Binder substitutions against a COX assembly mitochondrial protein

The target is a COX assembly mitochondrial protein from Diacronema lutheri, or possibly one domain of it.

Target sequence: MAKANLQLPDCTALLQFEAALFSRRWSARELARLEENAPAVPLVEGMRECLGFLDRIVSGDAPNPAALAQLKMSNMLCVAGKACPDESIRWMQCIQAASSRGGVPAANALCARERRRLERCAQRQASMLVSAALLRDAIAGAPD

Starting binder, a 90-residue minibinder: MSELVRSSLRRLAAIIAKDPEAARELDRIIESVSDPLDALEEIVRELKGRLTEDDKERLRRFADVALIDSSGDFEANIRKYKEVLEEIES

The predicted pose of the binder on its target:
């Protein structure tokens, strides 16, 4: 049970989108175009609230590996919570209850369904974000 | 890469291709390369020195889509994404 071996939901695609938002520092004009043409816009704006965690990760603000792991956890939970609030709440509640009974092994054993439901939601939201980004690109081909 | 992303990359290639030979080579890349970041990197290399500023902006926007749609290791994908963006600028 070394160092929080809790099985985490796979949110890789959502985290990759967050990284794209951070790396590009999307302009207000680009965000406005996304808002006009993509039903995903509230999700994108919510994910901007998570960028503080990512900034601290990339800036090296964590003093040790455990603090870095906590920042990465906080970032993932922020992004998943914005994308999949119901599934995130259910997973976190399951983890808390199961951990109280038998620690991380109990959480891993008892909350696999909630973890997989969150993973499926995260994948659906990522697919929606891909579609929204592609629609933006097709429309944004027009000059300013 | 997903078929949606591949189709969108074909449309992008048609816009930025400079001549029929380039268009054919870009089509070959898109057909044969499975990872969207790898495909984008090869397209950028094929058109090196011939990209307008509008072409570069289209490619940067598509790099975001390519990153989101890339499977595999998160940190490796982030490194590749940054490399592709740097290559677009050069």
């Amino acid at each position: 049970m070394a160092k929080a071996n809790l099985q985490l939901p796979d949110c890789t695609a959502l985290l990759q989108f967050e990284a794209a938002l951070f790396s590009r520092r999307w302009s207000a004009r680009e965000l406005a175009r996304l808002e006009e043409n993509a039903p995903a816009v509230p999700l994108v704006e919510g994910m901007r609230e998570c960028l503080g965690f990512l900034d601290r990760i990339v800036s090296g603000d964590a003093p040790n590996p455990a603090a870095l792991a906590q920042l990465k956890m906080s970032n993932m939970l922020c992004v998943a919570g914005k994308a999949c609030p119901d599934e995130s709440i259910r997973w976190m509640q399951c983890i808390q209850a199961a951990s109280s009974r038998g620690g991380v092994p109990a959480a891993n054993a008892l909350c696999a369904r909630e973890r997989r439901r969150l993973e499926r939601c995260a994948q659906r939201q990522a697919s929606m974000l891909v579609s929204a980004a592609l629609l933006r690109d097709a429309i944004a081909g027009a000059p300013d | 890469m997903s078929e949606l992303v591949r189709s969108s990359l074909r449309r992008l290639a048609a816009i930025i291709a400079k001549d029929p030979e380039a268009a054919r080579e870009l089509d070959r890349i898109i057909e044969s390369v499975s990872d969207p970041l790898d495909a984008l990197e090869e397209i950028v290399r094929e058109l090196k020195g011939r990209l307008t500023e509008d072409d570069k902006e289209r490619l940067r926007r598509f790099a975001d889509v390519a990153l989101i749609d890339s499977s595999g290791d998160f940190e490796a994908n982030i490194r590749k994404y940054k490399e592709v963006l740097e290559e677009i600028e050069s």

The site combines a largely nonpolar helical surface (target T12 to S23 and V130 to I139), a charged patch (target R24, R29 and E30) and the C-terminal tail. All structures are computer models, and the effects on binding are predicted by evaluating those modelled interfaces, not measured. Each round alters the baseline, the best binder so far. Residues belong to the binder unless assigned to the target.

Round 1. F62V/G72L makes the modelled interaction much weaker, leaving no reliable pose. F62 in helix 4 only grazes target L134 and D137, and loop residue G72 only brushes target T12. These marginal contacts do not explain the result.

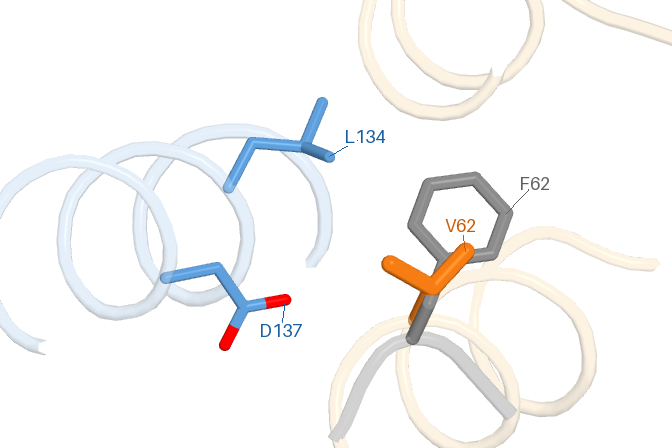
F62V near target L134 and D137, overlaid on the earlier pose, with the old side chain gray, the new one orange and target residues blue. Only one of the repeated predictions is pictured each time, with dashes for its possible hydrogen bonds; only those that persist from model to model count as bonds in the text.

Round 2. V5L/F74M leaves the modelled interaction about the same, and the baseline stands. The pose shifts, and position 5 in helix 1 trades a faint contact with target V130 for one with target I139. In helix 5, methionine keeps the packing of F74 on target L15 and Q16, though not T12, suggesting that another large nonpolar residue can serve here.

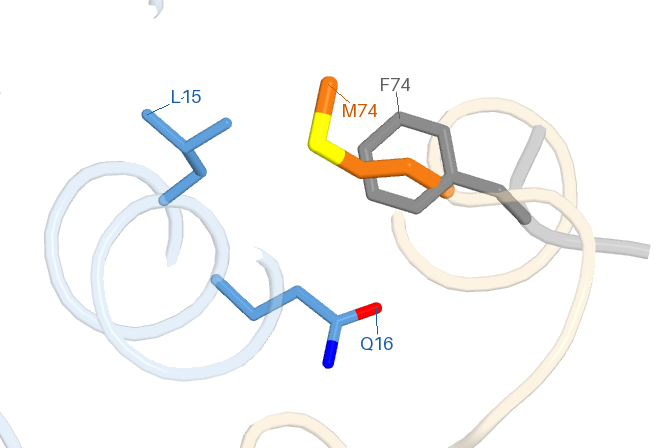
F74M beside target L15 and Q16, with the old binder overlaid on the new pose.

Round 3. With R58M/R61G, the modelled interaction is far weaker and no dependable pose emerges. R58 scarcely reaches target G141, while R61 makes a backbone hydrogen bond with target R136 despite their like charges. Losing both positive charges, or placing a flexible glycine in helix 4, may be responsible.

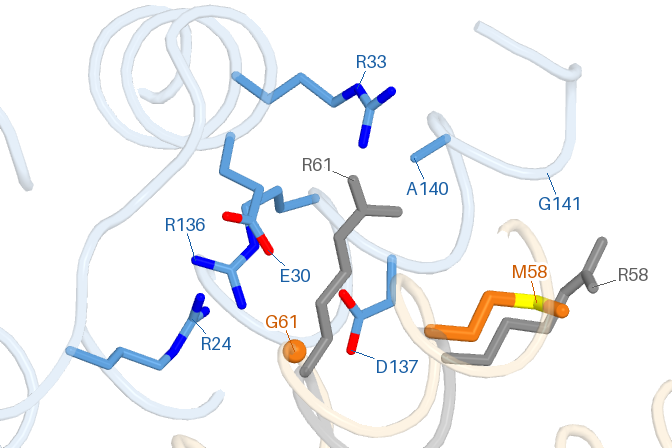
R58M/R61G near target E30, R136, D137 and G141.

Round 4. S8F/D64V sharply weakens the modelled interaction, and the binder cannot be placed with confidence. Valine cannot reproduce the salt bridge from D64 to target R24 or its hydrogen bond to target W26. Phenylalanine may also be too bulky where S8 rests against target L134.

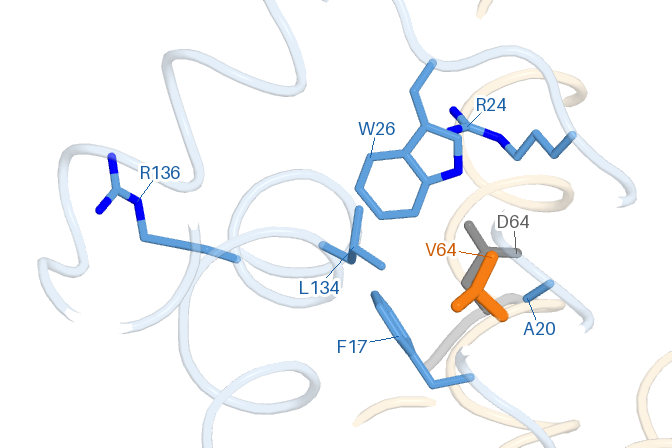
D64V among target A20, R24, W26 and L134.

Round 5. R61Q/L67N gives a much weaker modelled interaction with no trustworthy pose. L67 in helix 4 packs against target Q16 and A20, and the smaller, polar asparagine probably covers that surface poorly. Position 61 also loses its charge, so the cause is ambiguous.

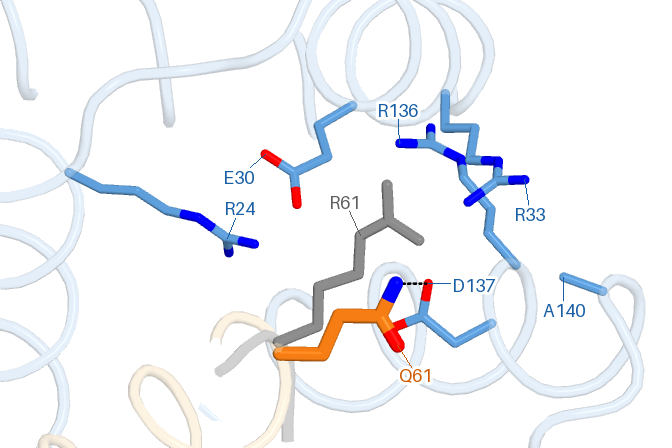
R61Q near target E30, R136 and D137.

Round 6. Under R58Q/E75W, the modelled interaction weakens greatly and the pose becomes uncertain. Tryptophan removes the carboxylate that pairs E75, in helix 5, with target K72. That is the more visible loss, although a role for the lightly engaged R58 cannot be excluded.

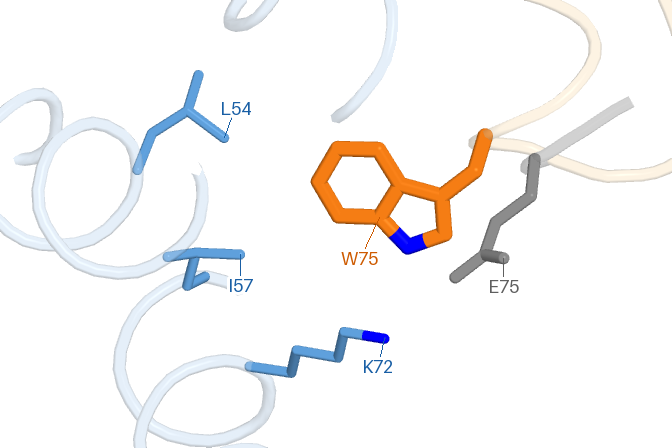
E75W near target L54, I57 and K72.

Round 7. R61M/L67K leaves the modelled interaction far weaker, without a credible pose. Methionine offers length but no charge at position 61, while lysine brings a charge to where leucine covered target Q16 and A20. As in round 5, the two effects cannot be separated.

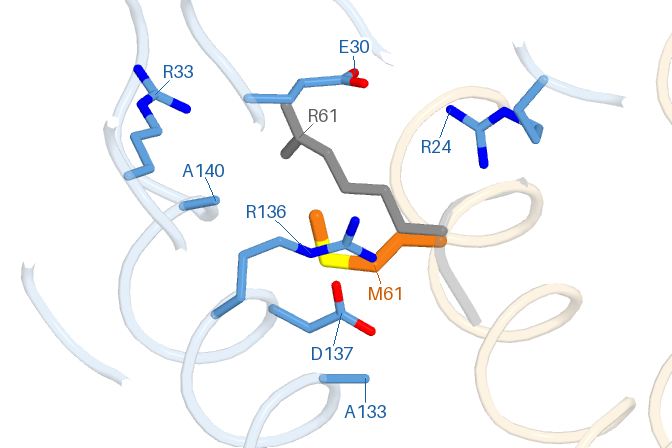
R61M near target E30, R136 and D137, overlaid on the earlier pose.

Round 8. I15R/E57Y strengthens the modelled interaction and becomes the baseline. I15 had no persistent contact, whereas arginine reaches from helix 1 to pack on target I139 and hydrogen-bond to its backbone. E57 paired with target R24 but lay near the like-charged target E30. Tyrosine instead packs on target R29, E30 and D137 and hydrogen-bonds to the last, plausibly replacing repulsion with a broad contact. The pose shifts, bringing L4 and S8 onto target L135.

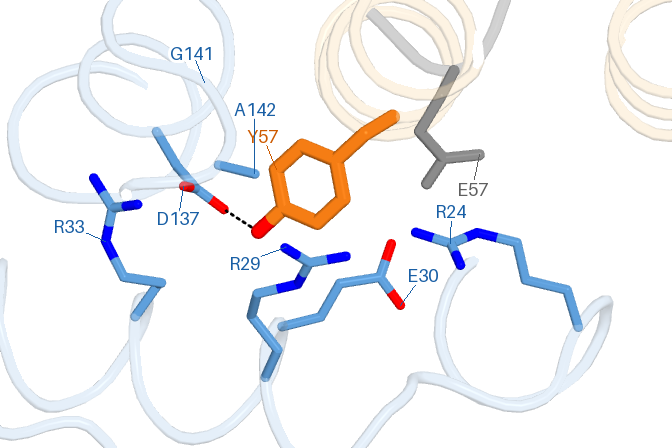
E57Y among target R24, R29, E30 and D137.

Round 9. The modelled interaction is much weaker with L4E/R15E/F74T/N77R. Position 4 loses its packing on target S131 and L135, and position 15 its hold on target I139. Threonine is probably too small to cover target L15 and Q16 as F74 does, and arginine fails to keep the hydrogen bond from N77 to target Q16.

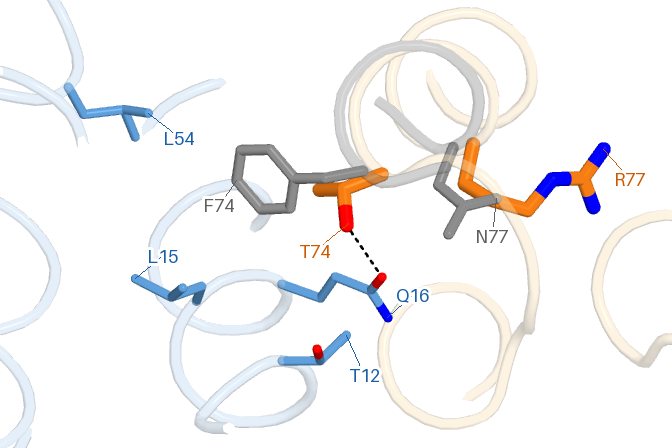
F74T/N77R near target T12, L15 and Q16.

Round 10. R58Y/L85D weakens the modelled interaction considerably. In the baseline pose, R58 hydrogen-bonds to the backbone of target A138, I139 and A140, a role suited to its flexible, donor-rich side chain. Tyrosine makes no lasting contact there, and aspartate gives up the packing of L85 on target R24.

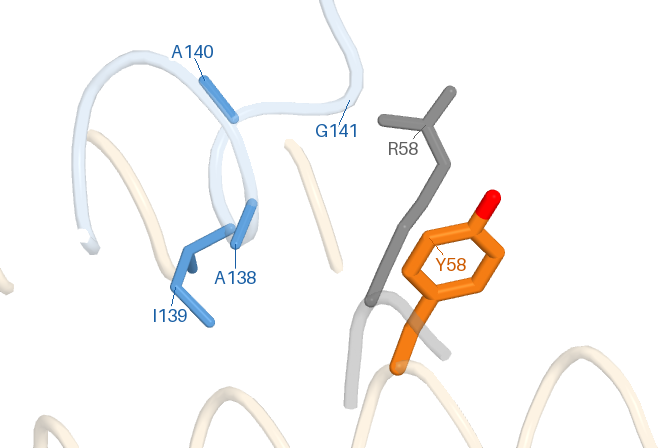
R58Y beside target A138, I139, A140 and G141.

Round 11. R61W/E75A produces a far weaker modelled interaction. Baseline R61 forms salt bridges with target E30 and D137. Tryptophan packs on target W26, E30 and A133 but cannot pair with the acids, while alanine abandons the salt bridge to target K72. The new packing apparently does not offset the lost ion pairs.

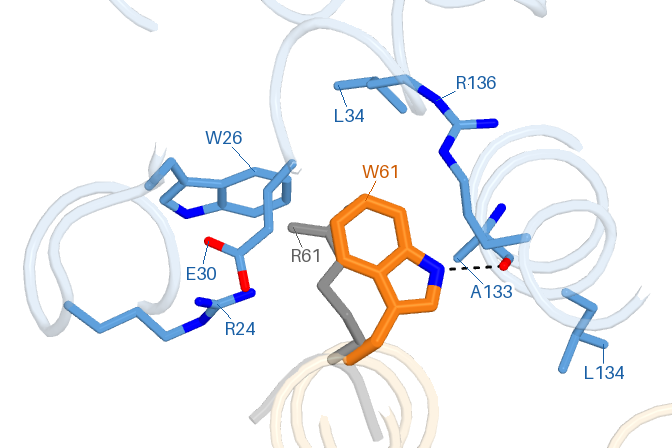
R61W among target W26, E30 and A133.

Round 12. After R11A/R15I/Y57E/I68V, the modelled interaction is much weaker. Both helix 1 arginines give up target I139, and position 57 again puts a negative charge near target E30. Valine retains the packing of I68 on target A13, F17 and V130, so undoing round 8 and truncating R11 are the likelier causes.

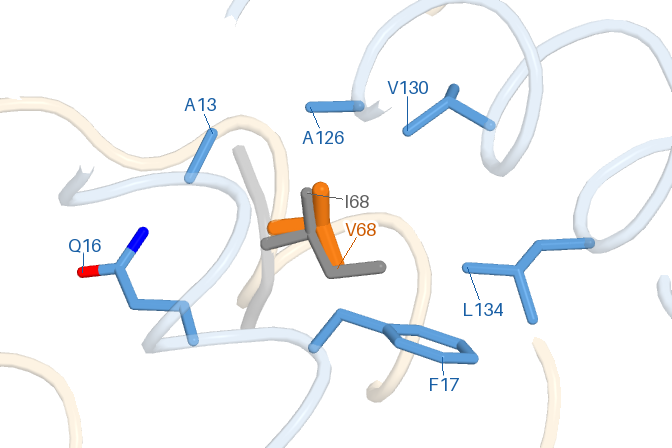
I68V beside target A13, Q16, F17 and V130.

Round 13. E3S/I78F makes the modelled interaction stronger and is carried forward. Position 3 has no regular target contact before or after, and position 78 in helix 5 packs on target A19 in both forms. The larger ring may cover that small residue better, and F74 now reaches it too. However, R61 loses its salt bridge to target E30, and the contacts only partly explain the gain.

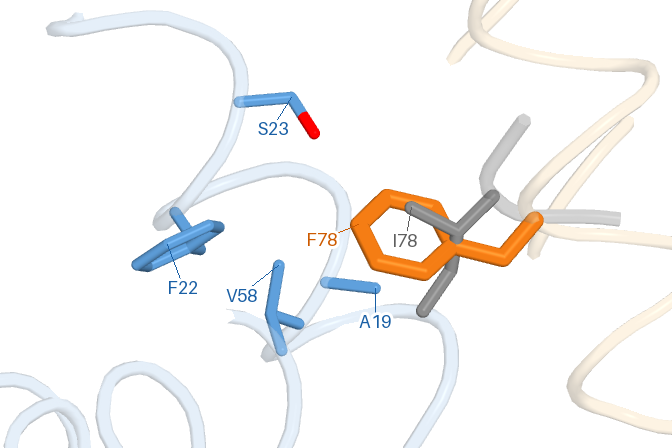
I78F near target A19, F22 and S23.

Round 14. D54F/L67Y yields a weaker modelled interaction. Phenylalanine replaces the hydrogen bond from D54 to the backbone of target A142 with packing on target A142 and P143. Tyrosine keeps the contacts of L67 and adds target A19. Elsewhere R58 stops packing on target A138, so the larger rings may disturb the surrounding fit.

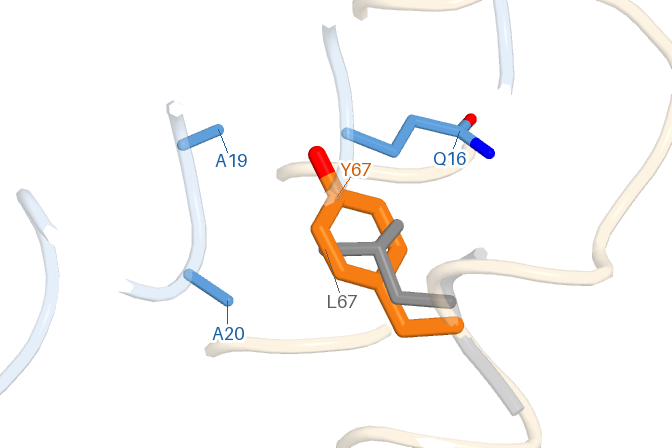
L67Y against target Q16, A19 and A20.

Round 15. L4T/R58L/R61V/E75D greatly weakens the modelled interaction. Leucine cannot supply the hydrogen bonds from R58 to the target backbone, valine loses the salt bridge from R61 to target D137, and threonine loses the packing of L4 on target L135. Aspartate still pairs with target K72, making position 75 a less likely cause.

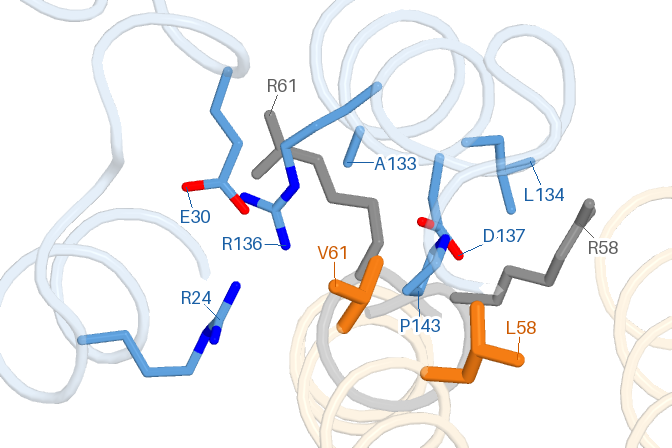
R58L/R61V near target E30, R136 and D137.

Round 16. With R60Y/I68F, the modelled interaction becomes far weaker and no convincing pose remains. Tyrosine removes a like charge near target R24, which alone would seem favorable. I68 fits against target F17 and V130, where a rigid ring may be too large, though either aromatic residue could be at fault.

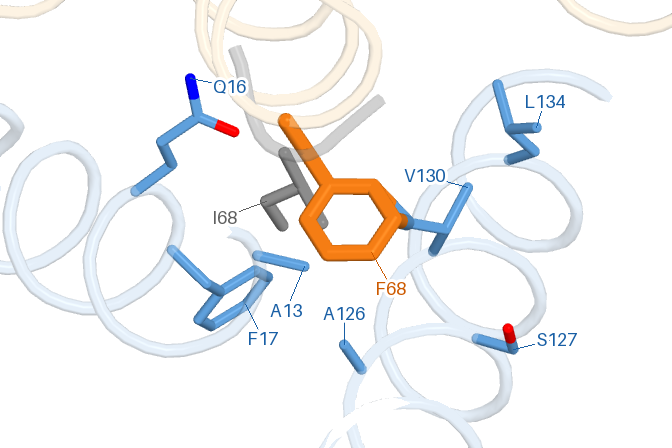
I68F among target A13, F17 and V130.

Round 17. D54E/R60I/I68V/E86R gives a stronger modelled interaction and is adopted as the baseline. The longer glutamate exchanges a hydrogen bond to the backbone of target A142 for a salt bridge with target R29. Isoleucine packs on target R24, where R60 presumably met repulsion. V68 keeps target F17 and V130 and adds A13, while position 86 stays out of contact. R11 also gains hydrogen bonds to the backbone of target A142 and P143. No single substitution can be credited.

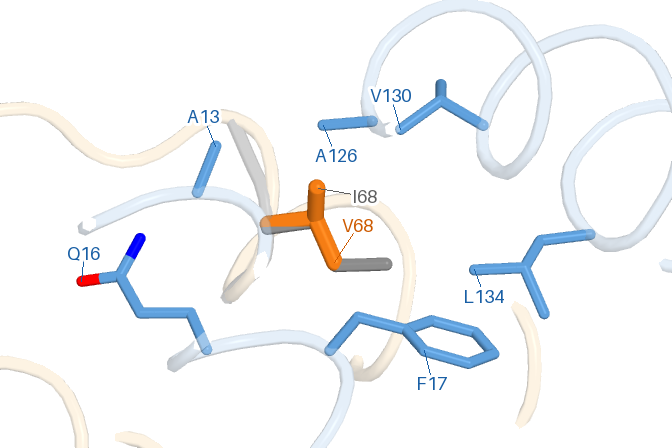
I68V beside target A13, Q16, F17 and V130.

Round 18. Y57D/R61Y makes the modelled interaction much weaker. The short aspartate loses the contacts of Y57 with target R29, E30 and D137. Tyrosine at 61 reaches target A133, R136 and D137 but forms none of the salt bridges of R61. The target's acids probably disfavor this move toward negative charge.

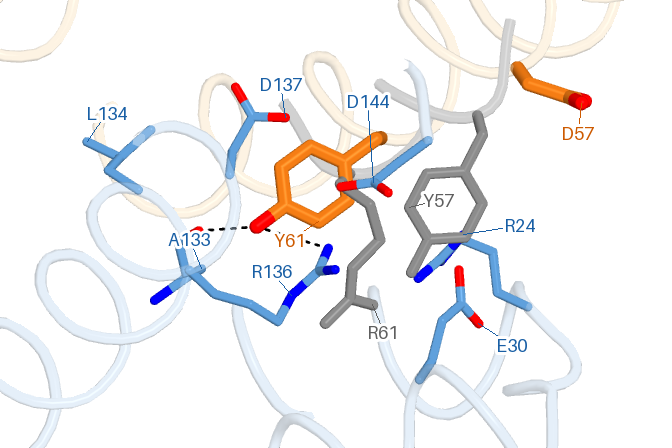
Y57D/R61Y near target E30, A133, R136 and D137.

Round 19. The modelled interaction weakens sharply with E54Q/I60K/L67Y/L85F. Neutral glutamine loses the salt bridge to target R29, and lysine loses the packing of I60 on target R24. Y67 again adds target A19, while phenylalanine drops the faint contact of L85 with target S23. The shift toward positive charge near the target's arginines is a plausible cause.

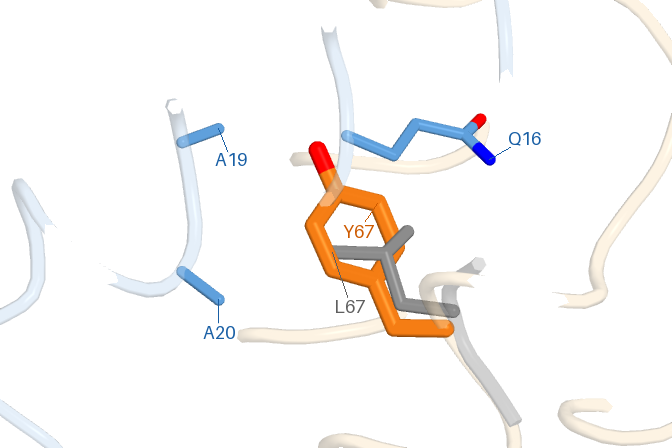
L67Y against target Q16, A19 and A20.

The best design is that of round 17, carrying E3S/I15R/D54E/E57Y/R60I/I68V/I78F/E86R. Its interface is predicted with confidence, and its modelled interaction is much stronger than that of the starting binder.

Final sequence: MSSLVRSSLRRLAARIAKDPEAARELDRIIESVSDPLDALEEIVRELKGRLTEEDKYRLIRFADVALVDSSGDFEANFRKYKEVLREIES

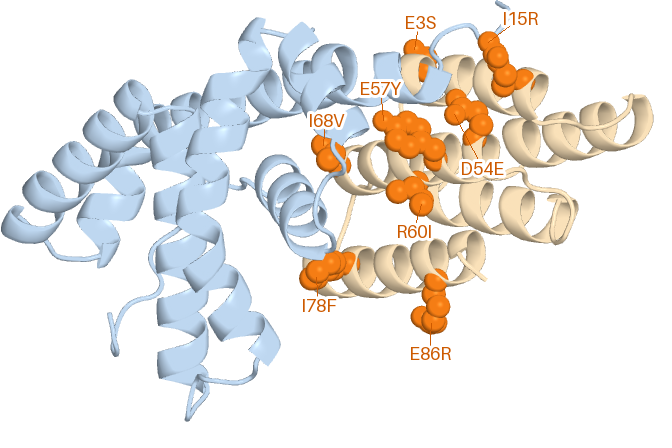
The final complex, with the target pale blue, the binder pale orange and side chains that differ from the start as orange spheres.

The predictions favor a binder that matches the target's mixed charges through helix 4, although positional preferences are inferred from grouped substitutions. Acids at 54 and 64 pair with target R29 and R24, arginine at 61 pairs with target E30 and D137, tyrosine at 57 packs across this patch, and isoleucine at 60 lies against target R24. Arginines at 11, 15 and 58 hydrogen-bond to the backbone near the target's C-terminus, and an acid at 75 meets target K72.

On the helical surface, the models favor nonpolar residues of suitable size: L4, F62 and V65 at target L135, leucine at 67 against target A20, valine or isoleucine at 68 against target F17 and V130, and large side chains at 74 and 78 over target L15 and A19. S70 and N77 add hydrogen bonds to target Q16. The predictions argue against replacing R58 or R61, as every variant doing so has a much weaker modelled interaction. They also disfavor an acid at 57, a positive charge at 60, polar residues at 67, and aromatic rings at 8, 67 or 68.